Student: How can a nanobody grip a mostly helical site where greasy side chains lie among charged ones?

Tutor: It has to cover the nonpolar surface while leaving charges access to water or a partner. Here the target is a cyclin N-terminal domain-containing protein from Auriculariales sp. MPI-PUGE-AT-0066. All structures and binding effects are computed estimates, untested by experiment.

Student: These are the sequences, each numbered consecutively along its chain.

Target: MKLEYHRLASKLALYLKPIAKYCATFIADLGSSPNSEKLVDYIVWSIRRTRLRAWRGTACGALILLGRLKEQSQIVVGGSVWRSGRRVWILAFMLAGKSLVDNCFDQQAWAEMAKTMMTREMLDRLEREWCRTLDWRLVITEAERSQFSRM

Starting nanobody: QVQLQESGGGLVQAGGSLRLSCAASGRTTGGLSMGWFRQAPGKEREFVTAINWFGDFTNYADSVKGRFTISRDNAKNTAYLQMNSLKPEDTAVYYCAGRYLLISRKDALYKYWGQGTQVTVSS

Folding the sequences together gives this model.
Amino acid sequence: MKLEYHRLASKLALYLKPIAKYCATFIADLGSSPNSEKLVDYIVWSIRRTRLRAWRGTACGALILLGRLKEQSQIVVGGSVWRSGRRVWILAFMLAGKSLVDNCFDQQAWAEMAKTMMTREMLDRLEREWCRTLDWRLVITEAERSQFSRM
Amino acid sequence: QVQLQESGGGLVQAGGSLRLSCAASGRTTGGLSMGWFRQAPGKEREFVTAINWFGDFTNYADSVKGRFTISRDNAKNTAYLQMNSLKPEDTAVYYCAGRYLLISRKDALYKYWGQGTQVTVSS
């Protein structure tokens, strides 16, 4: 059982890596930051850690929310958050998860996943700021998700 | 801040071809999806085609399907509109539009706009 679990986990990680590179490329291009293997690895890890059955939709949703945030005049390129692709990813992934999956994780679980990059207080503050910037429009439609052929 | 600049418009006879370009410049051109809209005199601006940031999702207005092809070169931050089998009804000012990630047929959803390029198709 433990060996079978490790074998399945390794297959999922290999399957996710091209998808994570796709996500990392968009995040890097939004912030003009170089794509990095550390960001790719973090994206793979975060998807696996959450064990969300709707992880593909949630990853698409994260990118969609980032695009919406970038279009708002209150989010500027070069802000301290945007200098860290991992911070950008986990915030967007969390918001998409909460929008698409009822009660997927509680806030402490999200804070644990983000602990190397921000405090619980910073996570809570940024969540509120991002929700306010989006005018609390967090719904991600199937029509929007359908534009992603590589995911 | 993103700026869009169209080029390639002009006068062409019916049945002819033109290729429009839309170059994006500015601080954050990465992640932009690009679309083309057109406006004929006395008419409302209408959707022509769009391509997403990844280049793998496109949409065409029915009136141009099979005649127009959108493509992009992200290394040059440029989208292209190849217009073949042009008709006098294609005469319009063509506008490039941009937004992040997703495409839409609705012009109101595009944040960035070029100044337009005239395409005139004579009989």

Each mutant is compared with the parent sequence, the top-ranked nanobody at that point. What do G31R in CDR1 and D56E in CDR2 do together?

Tutor: They are predicted to impair binding severely, leaving no reliable model of the complex. G31 only grazes target F26 and D29, while D56 hydrogen-bonds to target Y22 and S149 and forms a salt bridge with R150. Arginine may crowd the interface, or the longer glutamate may misplace its charge.

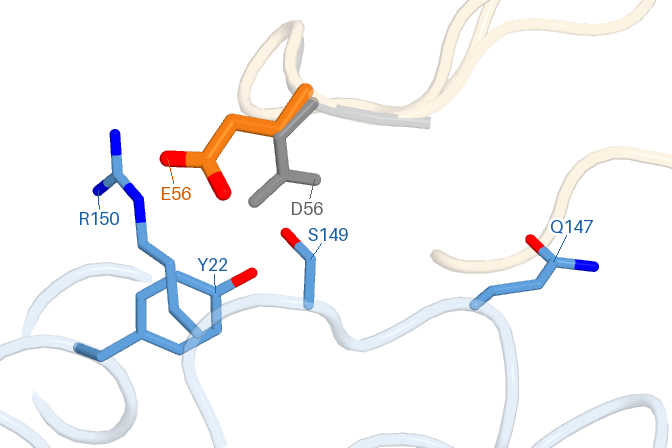
D56E overlaid on the parent pose near Y22, S149 and R150, with the old side chain gray, the new one orange and target residues blue. Dashes in these pictures mark polar contacts in a single prediction; the text counts only contacts that most of the models share.

Student: What about G30N in CDR1?

Tutor: It ranks far lower. Glycine skims target D29 and L30. Asparagine rests against D29, but binder W53 loses that residue and D56 loses its bond to target Y22. The added contact may come at the cost of unsettling CDR2.

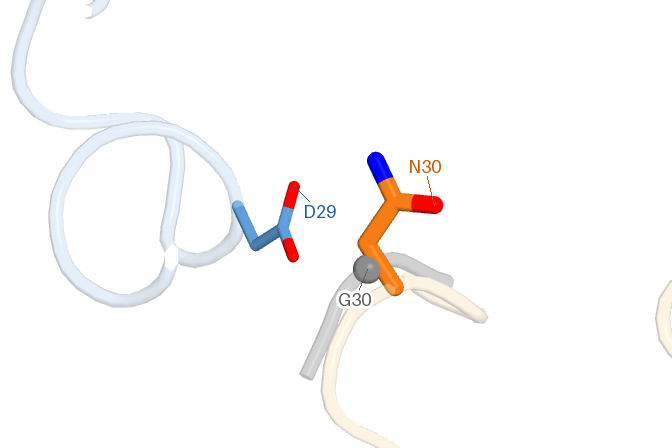
G30N beside target D29.

Student: And T28I with G31S, both in CDR1?

Tutor: The pair is expected to reduce affinity. T28 lies against target K70, whereas isoleucine only brushes D29. Serine adds contact with target F26 and D29, but D56 again loses its bond to Y22. Either swap could be responsible.

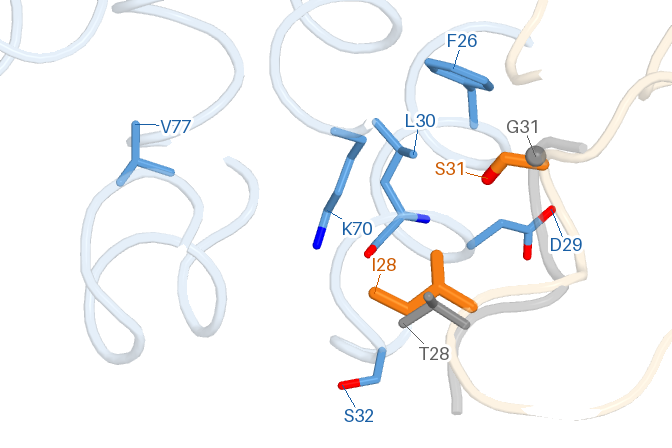
T28I and G31S among target F26, D29, L30 and K70.

Student: How does D56V fare with Y100N in CDR3?

Tutor: This mutant ranks much lower and has no dependable placement. Valine cannot make the aspartate's polar bonds, and asparagine lacks the broad ring that Y100 lays against target L30, G67, K70 and E71. Both losses could matter.

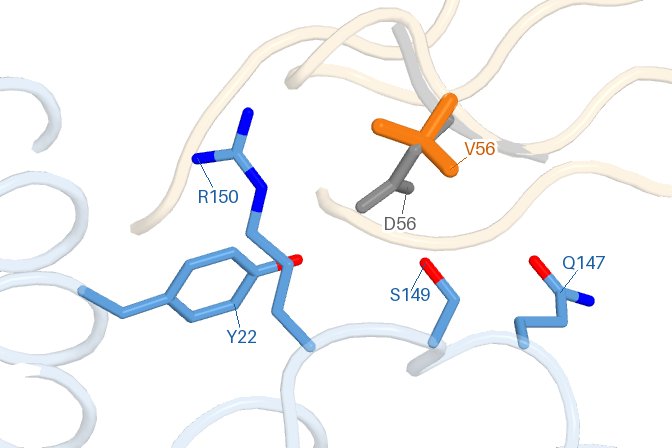
D56V overlaid on the parent pose near target Y22, S149 and R150.

Student: What does D56G do alone?

Tutor: It is predicted to be very damaging. The hydrogen bonds and salt bridge give way to a faint touch on target R150. The nanobody repositions, and Y100 loses target L30 and G67. This suggests that the aspartate helps anchor the starting arrangement.

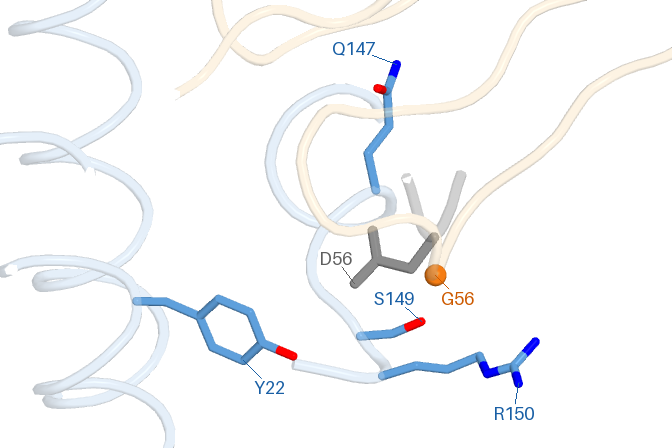
D56G near target Y22, S149 and R150.

Student: What happens with G30P?

Tutor: The mutant is predicted to bind far more weakly. Like asparagine, proline leans on target D29, while binder W53 loses D29 and D56 loses its bond to Y22. Both side chains may fit this loop position poorly.

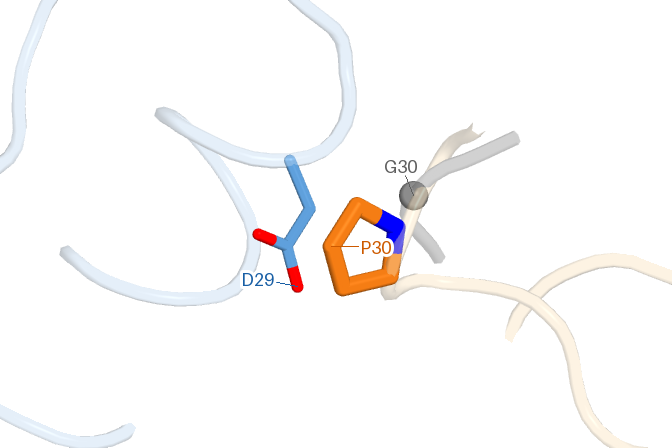
G30P beside target D29.

Student: And F54Y in CDR2 with I103D in CDR3?

Tutor: Together they are expected to reduce affinity sharply, and no convincing complex emerges. F54 nestles against target Y22 and F26, where an added hydroxyl might lack a partner. I103 bonds to target Q147 through its backbone, so aspartate could act indirectly by disturbing the loop.

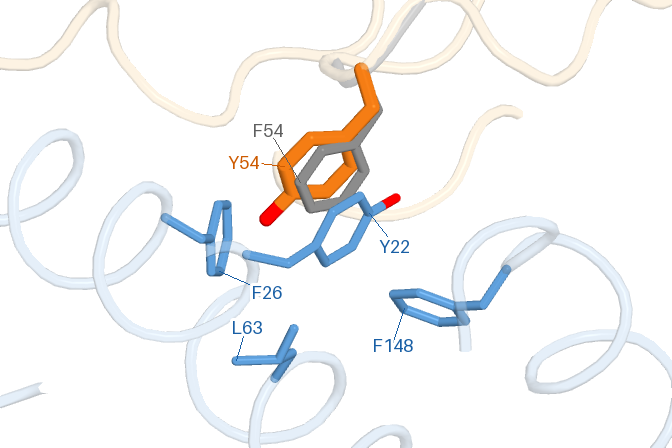
F54Y overlaid on the parent pose near target Y22, F26, L63 and F148.

Student: What about D56I with L102F in CDR3?

Tutor: They rank far lower, with the binding geometry uncertain. Isoleucine gives up the polar bonds at 56. L102 fits among target I64, E144, Q147 and F148, where a rigid ring might be too bulky, though this pair cannot establish that.

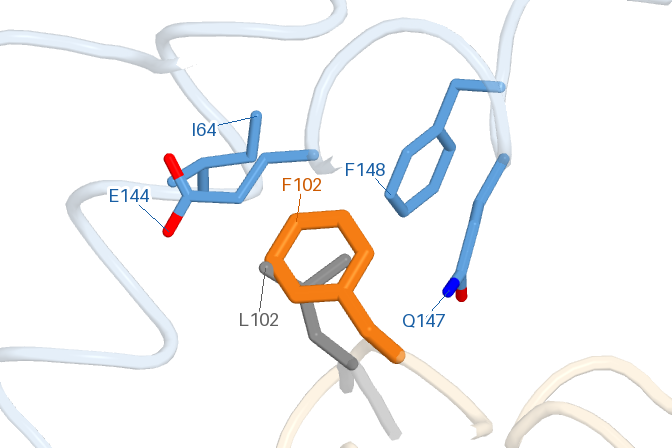
L102F near target I64, E144, Q147 and F148.

Student: How about K111P in CDR3?

Tutor: It is predicted to improve binding and becomes the parent sequence. Lysine touches target E71 and hydrogen-bonds to its backbone, while proline keeps only the touch. Contacts don't explain the gain, but proline's restricted backbone may help hold the loop in shape.

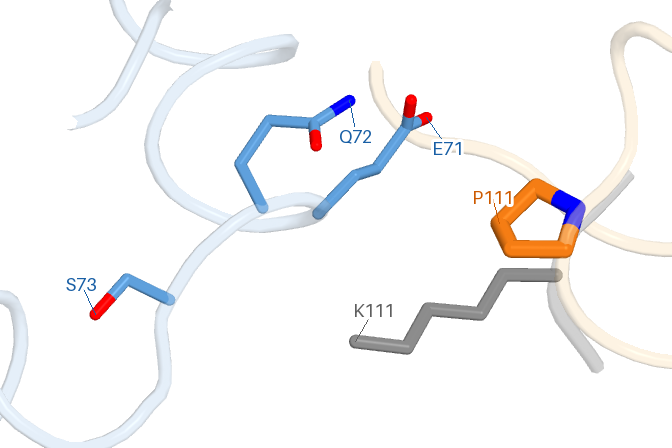
K111P near target E71, Q72 and S73.

Student: And L101P with L109E, both in CDR3?

Tutor: The pair ranks higher, so both swaps carry forward. Leucine 101 reaches target F26, L63, I64 and F148, while proline meets just I64 and G67. Neither residue at 109 contacts the target consistently. Binder G30 gains a backbone bond to target K70, but R99 loses its salt bridge to E71. These contacts offer no clear explanation, and neither swap can take sole credit.

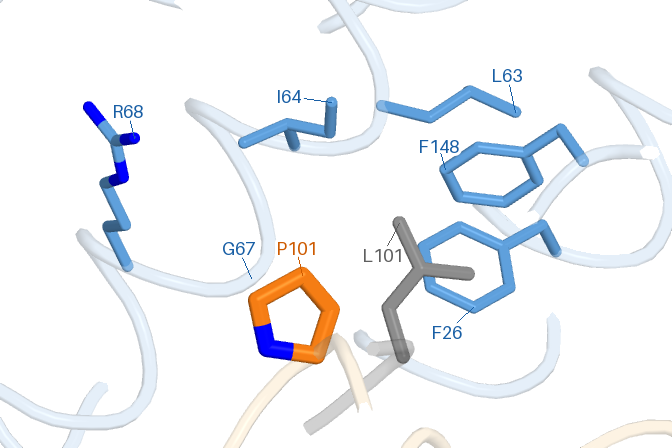
L101P near target F26, L63, I64, G67 and F148.

Student: What do G30S and P101M do to that parent?

Tutor: They are expected to enhance affinity, and both join the parent sequence. G30 had a backbone bond to target K70. Serine instead touches F26 and bonds to D29 through both backbone and side chain. Flexible, nonpolar methionine reaches target F26, L63, I64 and F148, recovering the cluster that proline largely left. The nanobody also resettles, with R27 bonding to target S32. Either swap, or both, may supply the gain.

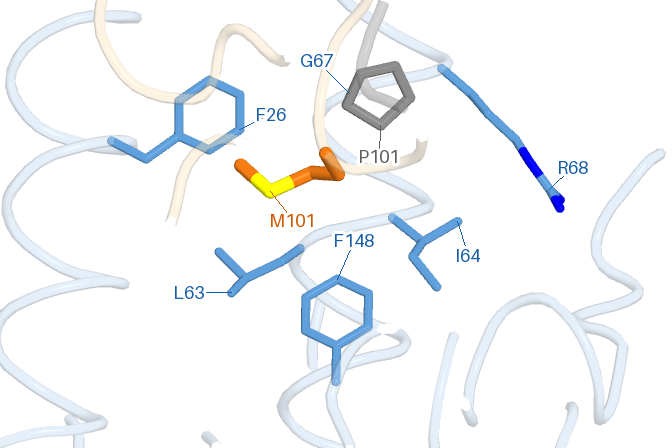
P101M near target F26, L63, I64, G67 and F148.

Student: What if M101P is combined with P111K?

Tutor: That is predicted to be highly damaging, with no trustworthy docking arrangement. It removes methionine from the hydrophobic cluster and proline from beside target E71. Proline 101 appeared in an earlier favorable mutant, so its effect may depend on the residues at 30 and 111.

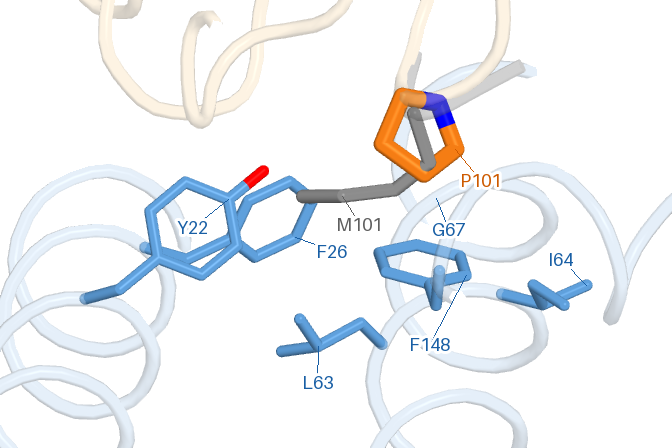
M101P near target F26, L63, I64 and F148.

Student: And G31I alone?

Tutor: It ranks much lower. Glycine scarcely meets target F26, while isoleucine presses against F26, D29 and L30. However, binder R27 and T29 lose their bonds to target S32 and D29, and S30 loses F26. Bulk at 31 seems to displace its neighbors, consistent with the arginine and serine mutants.

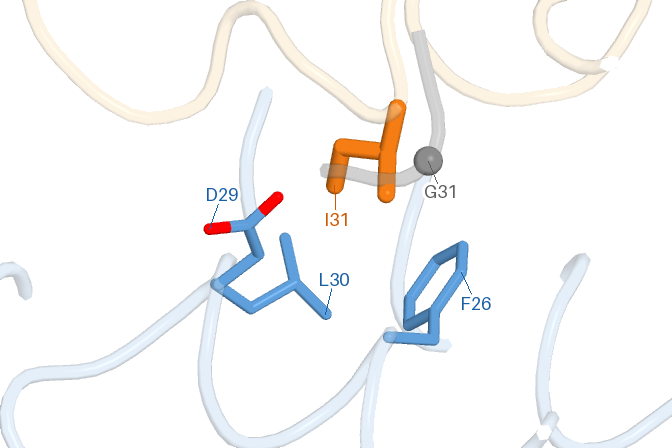
G31I against target F26, D29 and L30.

Student: What about Y100F, which removes a hydroxyl?

Tutor: The mutant is predicted to bind much more weakly. Phenylalanine retains target G67, K70 and E71, including the backbone bond, but loses F26. CDR1 rearranges too, with R27 losing its bond to target S32. Tyrosine's extra reach may help seat both loops, although no hydrogen bond from its hydroxyl is evident.

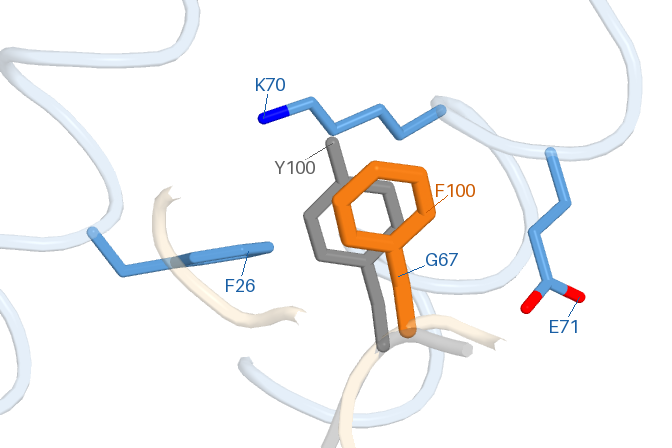
Y100F near target F26, G67, K70 and E71.

Student: How do F54L and M101V fare?

Tutor: They are expected to reduce affinity greatly, even though D56 regains its salt bridge to target R150. F54 spans target Y22, F148 and M151, but leucine keeps only Y22. Valine retains methionine's partners. The lost aromatic coverage is a plausible cause, though valine might also fill its space less well.

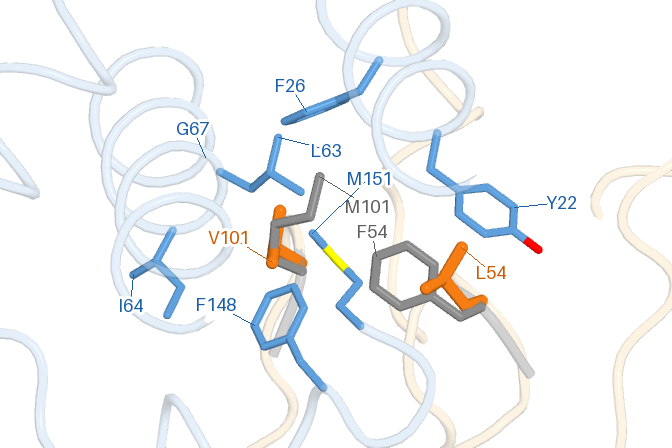
F54L and M101V among target Y22, F26, L63, I64, F148 and M151.

Student: And T28L?

Tutor: It is predicted to impair binding. Threonine touches target D29, L30 and K70, and leucine loses K70, as isoleucine did. Binder S30 also loses target F26, and M101 loses I64. A small polar residue may suit this partly charged edge better.

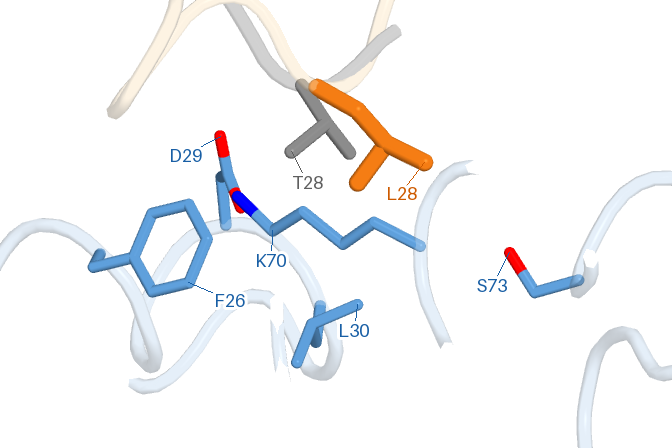
T28L near target D29, L30 and K70.

Student: Which design comes out on top overall?

Tutor: The one carrying G30S, L101M, L109E and K111P. It ranks far higher than the start and has a confidently predicted interface.

Final nanobody: QVQLQESGGGLVQAGGSLRLSCAASGRTTSGLSMGWFRQAPGKEREFVTAINWFGDFTNYADSVKGRFTISRDNAKNTAYLQMNSLKPEDTAVYYCAGRYMLISRKDAEYPYWGQGTQVTVSS

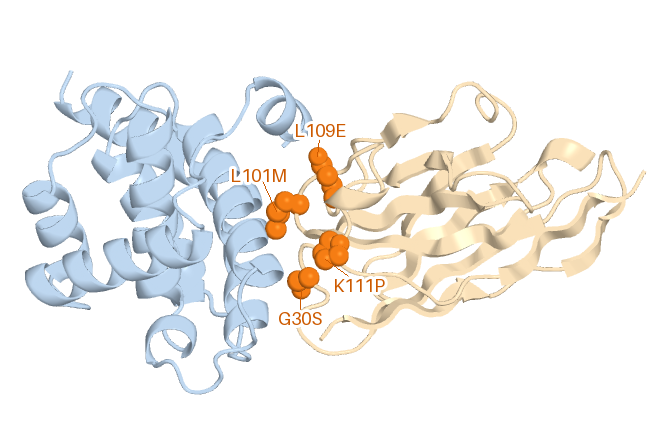
The final complex, with the target pale blue, the binder pale orange and side chains that differ from the start as orange spheres.

Student: So what does this target want from a binder?

Tutor: The predictions favor nonpolar coverage of the target patch around F26, I64 and F148, supplied by binder F54, M101 and L102, with W53 against Y22 and F26. They favor tyrosine specifically at 100, reaching from target F26 to E71, and proline at 111. At the rim, they favor small polar T28 and S30 by target D29, glycine at 31, and aspartate at 56 beside target R150, while the I103 backbone bonds to target Q147. Support for S30, F54, M101, L102 and E109 comes only from paired swaps. The predictions argue against greasy bulk at 28 or 31, asparagine or proline at 30, and stripping away the aspartate at 56 or the hydroxyl at 100.